The starting design is an antibody Fv set against the strands, loops and a neighbouring helix of an HPr family phosphocarrier protein from Alicyclobacillus fastidiosus. All structures and binding effects described here are computed, not measured.

Target: MFRKKVTVHETSLTHQEASQIVREAHRFSSDIYIEKGNKTASAKSVLGLIALMISPGETVTVAASGTDAGLAVQSISTLLEK

Starting design: VH: EVQLVESGGGVVQPGGSLRLSCAVSGFTVSSYNMHWVRQAPGKGLDWVSLIWAGGGSKYYADSVKGRFTISRDSSKNSLYLQMNSLRTEDTALYYCAKQASEGFVSLRGAFDIWGQGTMVTVSS VL: DIQMTQSPSSLSASVGDRVTITCRASQSIENLLNWYQQKPGKAPKLLIYVANKLQSGVPSRFSGSGSGTDFTLTISSLQPEDFATYYCQQADDYPYTFGPGTKVDIK

Here is the predicted structure of the unmutated complex.
């Protein structure tokens, strides 16, 4: 399992930002999750990501498991940091 | 109603194998993170394994890694634990447990529904 | 792995007593701590998650506090149905680990 802590840089995760993350996450075969505090949502679920209510400056963890998990964590982390 | 029922426990010699089953009713087994947790007689709780909702990625405690395999079967709505190379220290009551959710998010480590457990005894 | 300890290992108390149980993690887990109650012959029951939030259906006499490494479960006025073993559990990192339990017995 690959895990990386990420500080979210720019905006709250709106529907547009969540959809972008979901599209990127679907490029990977790995299961990908975003953890905020005690809550976890699939990076492949728009409604799950919105439900996390991530705000700018918050720290979250990107976690993934599977054959391409390292690349998945890096890609999703980059989207969250920009 | 929501219910978890474990079965498949028994007495086995060291080195043996058992397959535990957890029949799930009241929800779809693949929609939630599902766990096995064990408790040796008179002892505390020991987390064993997890299968993630959706894609079904798996995770194991170091003490069982390489010997135990968690799985599920959506057609039977059931969770399984295949236990190979059993040791005396694996003797325990084995629970299956559902991780709690609030809508589309899971609550980390919060196991809100448990079965009553199935007993595994490993002795010579 | 994150190791969890609990104190005391057991205690005897009377109905109506205020009971305090402590839990310590080997490293900071922020507020990612859950509490479970287990009665003999029964499965564990989730009481509290994220250190201080009561699970649905749990009486308000139960409360949790703490952050970082030190956590407390309090029962403000012990009831007959509260005689059980209480476990803390960290939810910060895999593997999830439980404390060894605190048994609360009738005096």
């Amino acid at each position: 399992m690959f895990r990386k802590k990420v500080t979210v840089h720019e905006t709250s995760l709106t529907h547009q930002e969540a959809s972008q993350i979901v599209r990127e996450a679907h490029r990977f075969s790995s299961d990908i999750y975003i953890e905020k505090g005690n809550k976890t949502a699939s990076a492949k679920s728009v409604l799950g990501l919105i439900a996390l209510m991530i705000s700018p400056g918050e720290t979250v963890t990107v976690a993934a498991s599977g054959t391409d998990a390292g690349l998945a964590v890096q890609s999703i982390s980059t989207l969250l940091e920009k | 109603e929501v219910q978890l029922v474990e079965s498949g426990g028994g007495v086995v010699q060291p080195g043996g194998s058992l397959r535990l089953s957890c029949a799930v009713s009241g929800f779809t087994v693949s929609s939630y993170n599902m766990h096995w947790v064990r408790q040796a007689p008179g002892k505390g709780l020991d987390w064993v394994s997890l299968i993630w909702a959706g894609g079904g990625s798996k995770y194991y405690a170091d003490s069982v890694k390489g010997r135990f395999t968690i799985s599920r079967d959506s057609s039977k709505n059931s969770l399984y634990l295949q236990m190979n190379s059993l040791r005396t220290e694996d003797t325990a009551l084995y629970y299956c447990a559902k991780q709690a959710s609030e809508g589309f998010v899971s609550l980390r480590g919060a196991f809100d529904i448990w079965g009553q457990g199935t007993m595994v005894t490993v002795s010579s | 792995d994150i190791q969890m300890t609990q104190s005391p290992s057991s205690l005897s108390a009377s109905v109506g007593d205020r009971v305090t149980i402590t839990c310590r993690a080997s490293q900071s887990i922020e507020n990612l701590l859950n509490w479970y109650q287990q009665k003999p012959g029964k499965a564990p029951k989730l009481l509290i998650y994220v250190a201080n939030k009561l699970q649905s259906g749990v009486p308000s006499r139960f409360s949790g506090s703490g952050s970082g490494t030190d956590f407390t479960l309090t029962i403000s006025s012990l009831q007959p149905e509260d005689f059980a073993t209480y476990y803390c559990q960290q939810a910060d990192d895999y593997p999830y680990t439980f404390g060894p339990g605190t048994k609360v017995d009738i005096k």

Numbering is sequential along each chain. H: and L: mark the antibody's heavy and light chains, and unprefixed residues belong to the target.

In CDR-H2, H:W52 rests on M1, D31 and Y33, while H:S57 hydrogen-bonds to D31 and the S65 backbone. CDR-H3 reaches the helix through H:F104 and H:V105, pairs its backbone with T40 at H:S106, and forms a salt bridge from H:R108 to E35. The light chain covers G37, N38 and M1, and L:D93 pairs with R3.

H:Y59S/L:L32R makes predicted binding much weaker than at the start. H:Y59 lies against M1 and L:L32 against G37 and N38, but the mutant has no reliable pose. Replacing both with more polar side chains plausibly sacrifices useful packing.

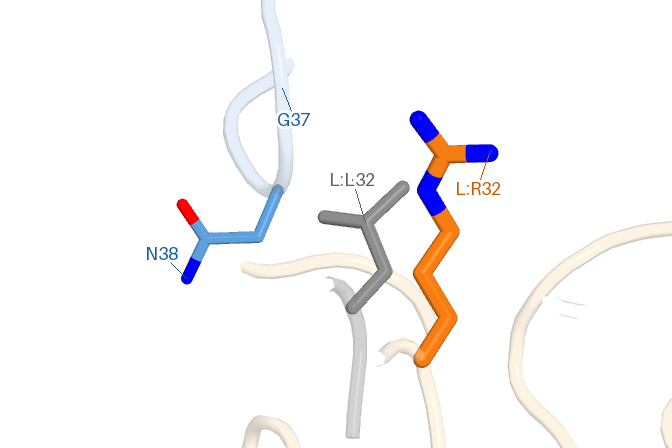
L:L32R beside G37 and N38, with the old side chain gray, the new one orange and target residues blue. Only one of the repeated predictions is pictured each time, with dashes for its possible hydrogen bonds; only those that persist from model to model count as bonds in the text.

If H:S57F/H:S106E is introduced, the predicted verdict is severe impairment. The phenylalanine touches M1 and S65 but gives up the serine's hydrogen bonds to D31 and S65, a likely cost. H:E106 keeps the backbone bond to T40.

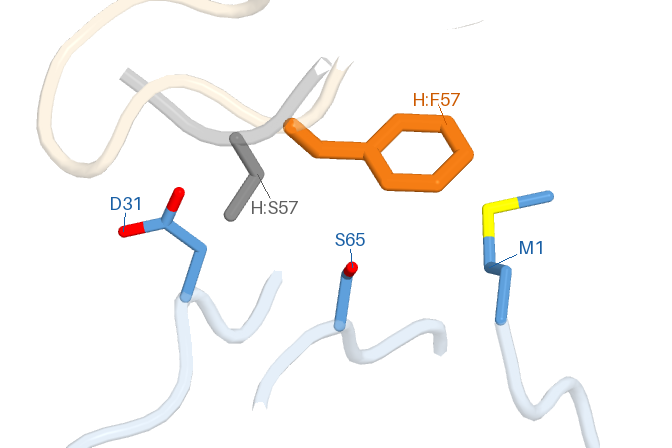
H:S57F with M1, D31 and S65.

H:Y59I/H:L107F is worth a look, because it improves predicted binding. H:I59 still covers M1, and H:F107 lies against K39, which the leucine only grazed. An aromatic ring can suit the hydrocarbon stem of a lysine. H:F104 also gains contact with G48, while H:G56 loses a backbone bond to D31. Both edits are carried forward, though their shares of the gain are unknown.

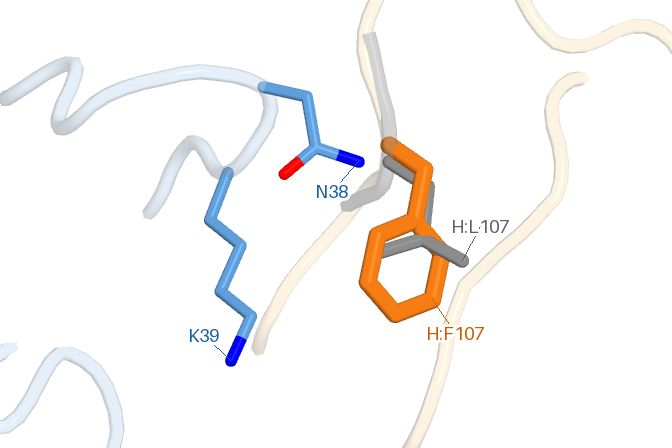
H:L107F with N38 and K39.

What is modeled next is H:S57T/H:R108L, and it appears to impair binding greatly, leaving no dependable pose. Leucine cannot reproduce the arginine's salt bridge to E35 or its hydrogen bond to the G37 backbone. Threonine keeps a hydroxyl, but its extra methyl might crowd D31.

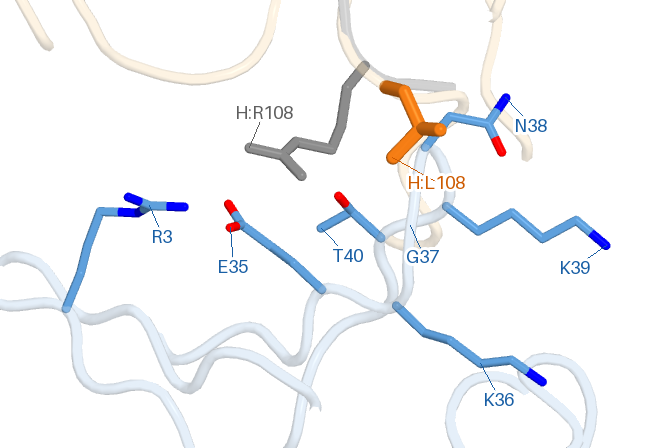
H:R108L laid onto the earlier design's pose, near E35, G37 and N38.

Between the best design so far and its H:I59M/L:V50T mutant, the predicted better binder is neither. Methionine covers M1 as isoleucine does, and L:T50 adds a hydrogen bond to the existing contact with N38. Such a bond may only repay the cost of displacing water. Neither edit is kept.

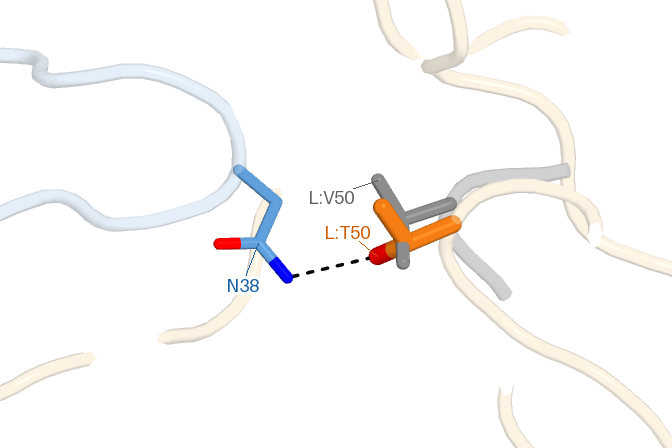
L:V50T with N38.

H:A53G/H:F107W makes computed binding much weaker. H:G53 forms a backbone bond to Y33, which the alanine by now only brushes, and H:W107 touches N38 as well as K39. These added contacts do not explain the loss, although a floppier CDR-H2 or an oversized ring might.

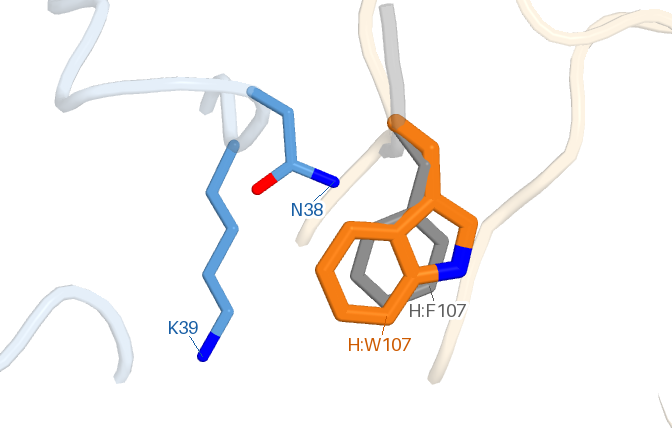
H:F107W with N38 and K39.

With H:I59P/L:D93E, the expected verdict is a large impairment. Proline still touches M1, but the longer acid at L:93 loses the salt bridge to R3, so charge alone seems insufficient. CDR-H2 also rearranges its bonds to D31: H:G55 and H:G56 gain backbone bonds, while H:S57 loses its side-chain bond.

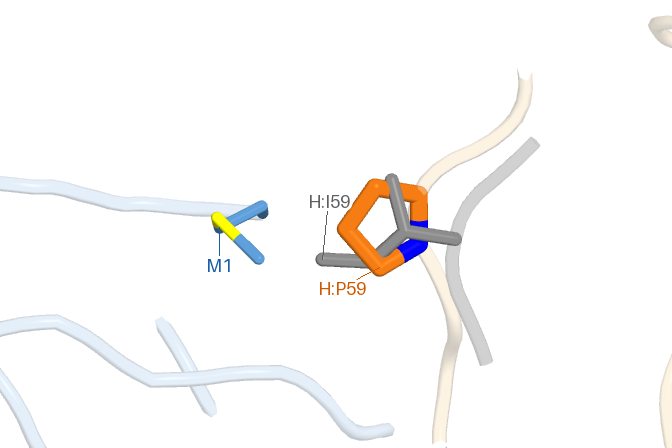
H:I59P with M1.

H:S57P/L:D93Y deserves a look, because it sharply impairs predicted binding. No trustworthy pose emerges. Proline has neither the hydroxyl nor the backbone NH that serine can offer D31, and tyrosine lacks the charge that pairs with R3.

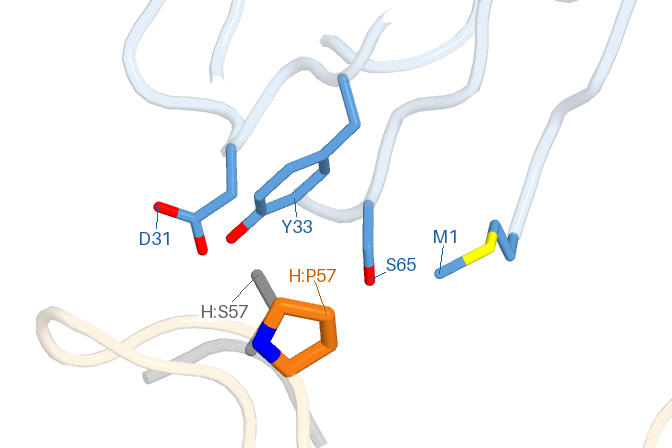
H:S57P with M1, D31, Y33 and S65.

The next mutant modeled is H:W52R/H:F107E, and it appears to weaken binding greatly. The rings that rest on Y33 and K39 both become charged groups, and the pose is uncertain. Although D31 and K39 offer opposite charges nearby, these sites may depend more on packing.

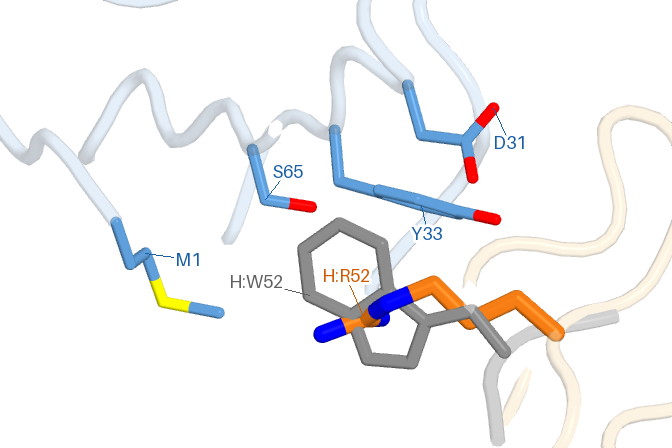
H:W52R with M1, D31, Y33 and S65.

Of the best design so far and the H:S106W/H:F107V mutant, the former is predicted to bind far better. H:W106 keeps the T40 backbone bond and spreads over Y33, T40, A41 and S42, and H:E102 gains a salt bridge to K39. However, H:V107 no longer covers K39, and H:F104 leaves G48. The new bulk may displace the loop from a better fit.

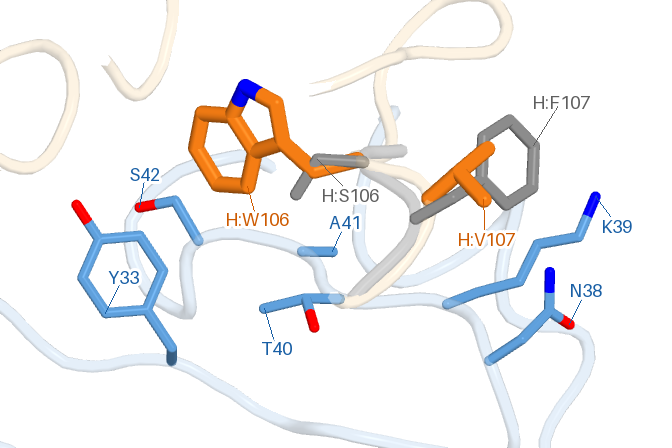
H:S106W/H:F107V with Y33 and the stretch from N38 to S42.

H:G56A/H:R108G makes predicted binding far weaker, with no settled pose. H:G56 only skims D31, though a methyl there could strain the turn. Glycine at H:108 removes the whole side chain that reaches E35 and G37.

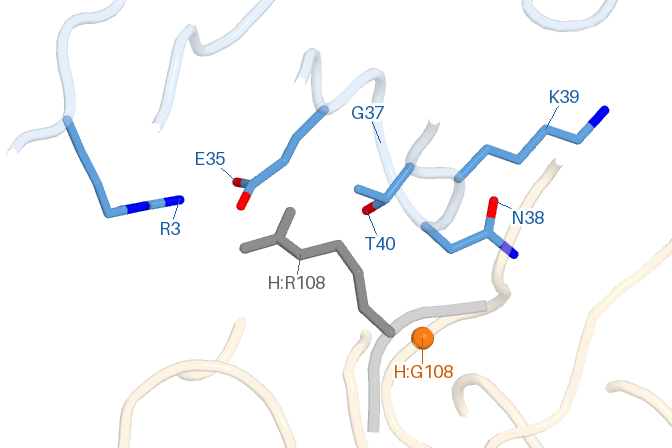
H:R108G with R3, E35, G37 and N38.

If H:G56A/H:R108F is introduced, the computed verdict is again severe impairment, and the pose remains unresolved. Phenylalanine supplies bulk but no charge for E35. This suggests that filling the space is not enough, although the shared H:G56A edit could account for both results.

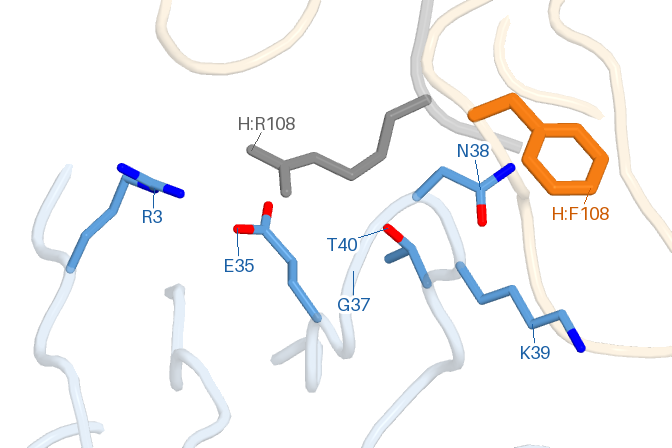
H:R108F laid onto the earlier design's pose, near R3, E35, G37 and N38.

H:W52F/H:V105I merits a look, because it improves predicted binding. H:F52 touches both M1 and Y33, whereas the tryptophan in the best design so far rests only on Y33. H:I105 meets K39, A51 and L52 as valine does, with an extra carbon that may fill the site more snugly. Both edits preserve nonpolar character, and they are carried forward together.

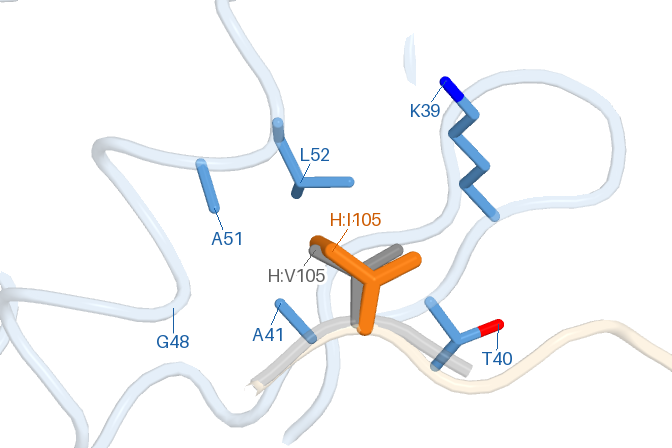
H:V105I with K39, A51 and L52.

What is modeled in this case is H:R108K/L:L32I, and it appears to leave binding about the same. Lysine loses the hydrogen bond to G37 but keeps the E35 salt bridge and the N38 backbone bond, which may matter more. L:I32 touches G37 and N38, where the leucine now touches only N38. The pair is not adopted.

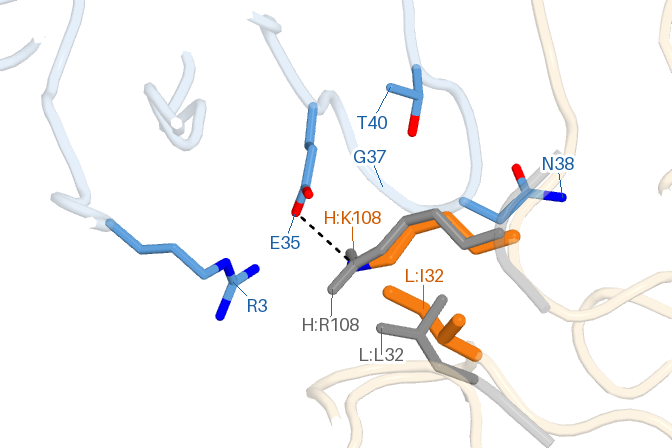
H:R108K/L:L32I with R3, E35, G37 and N38.

Of the best design so far and the H:R108K/H:A110K mutant, the predicted better binder is the mutant. H:K108 again gives up the G37 bond while holding E35 and N38. H:K110, like the alanine, makes no lasting target contact, yet L:D92 gains a backbone bond to R3 and L:D93 now packs against R3. Since H:R108K brought no gain alongside L:L32I, an indirect effect of H:K110 is plausible but unproven. Both edits are kept.

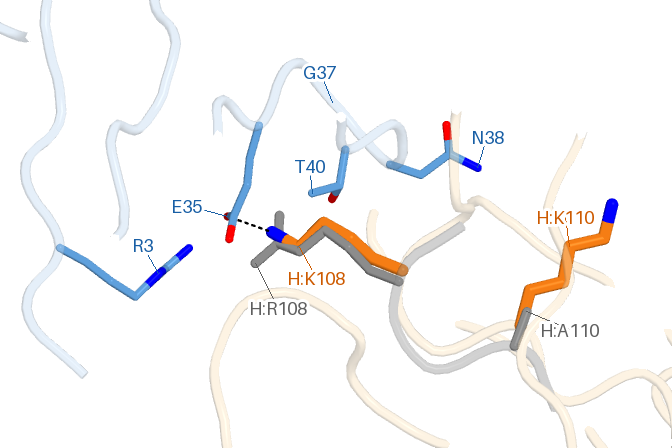
H:R108K/H:A110K in a view of R3, E35, G37 and N38.

H:F104G/H:K108R makes predicted binding weaker. Arginine regains the G37 bond and retains the E35 salt bridge, but glycine only grazes the surface where H:F104 covers L47 and G48. Losing that nonpolar contact with the helix is the likelier cause, so far as paired edits can show. Neither is kept.

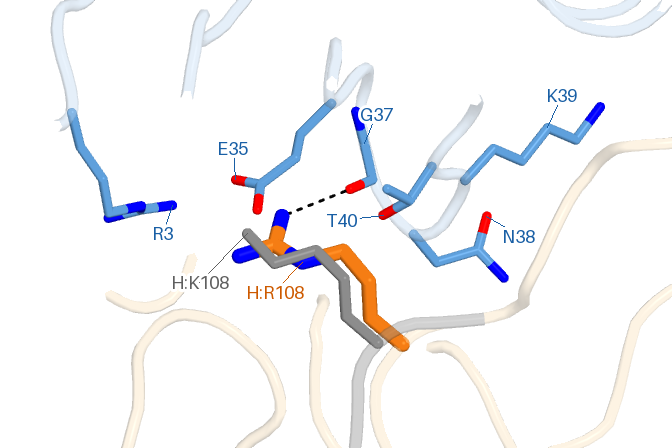
H:K108R with R3, E35, G37 and N38.

The best design overall carries H:W52F/H:Y59I/H:V105I/H:L107F/H:R108K/H:A110K. It has a confidently modeled interface and is predicted to bind far better than the start.

Final design: VH: EVQLVESGGGVVQPGGSLRLSCAVSGFTVSSYNMHWVRQAPGKGLDWVSLIFAGGGSKIYADSVKGRFTISRDSSKNSLYLQMNSLRTEDTALYYCAKQASEGFISFKGKFDIWGQGTMVTVSS VL: DIQMTQSPSSLSASVGDRVTITCRASQSIENLLNWYQQKPGKAPKLLIYVANKLQSGVPSRFSGSGSGTDFTLTISSLQPEDFATYYCQQADDYPYTFGPGTKVDIK

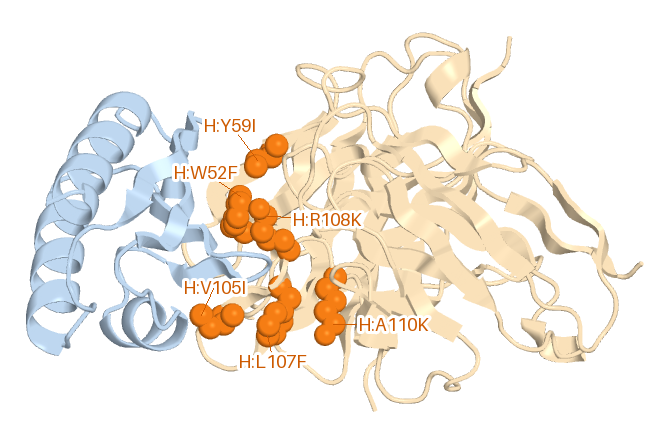
The final complex, with the target pale blue, the binder pale orange and side chains that differ from the start as orange spheres.

For this target, the predictions favor well-fitted nonpolar side chains around a few polar anchors, bearing in mind that every edit was tested in a pair. M1 and Y33 suit phenylalanine at H:52, with isoleucine or methionine at H:59 covering M1. The helix and K39 suit phenylalanine at H:104, isoleucine at H:105 and phenylalanine at H:107. The favored anchors are serine at H:57 for D31, lysine or arginine at H:108 for E35, and aspartate at L:93 for R3, together with backbone bonds from H:S106 to T40 and from H:108 to N38. Lysine at H:110 accompanies a predicted gain without steadily touching the target.

The predictions disfavor mutants that replace those anchors, put charges at the packing positions, introduce proline into CDR-H2, strip the ring from H:104, or place tryptophan at H:106 or H:107. Additional contacts alone are no assurance of better predicted binding.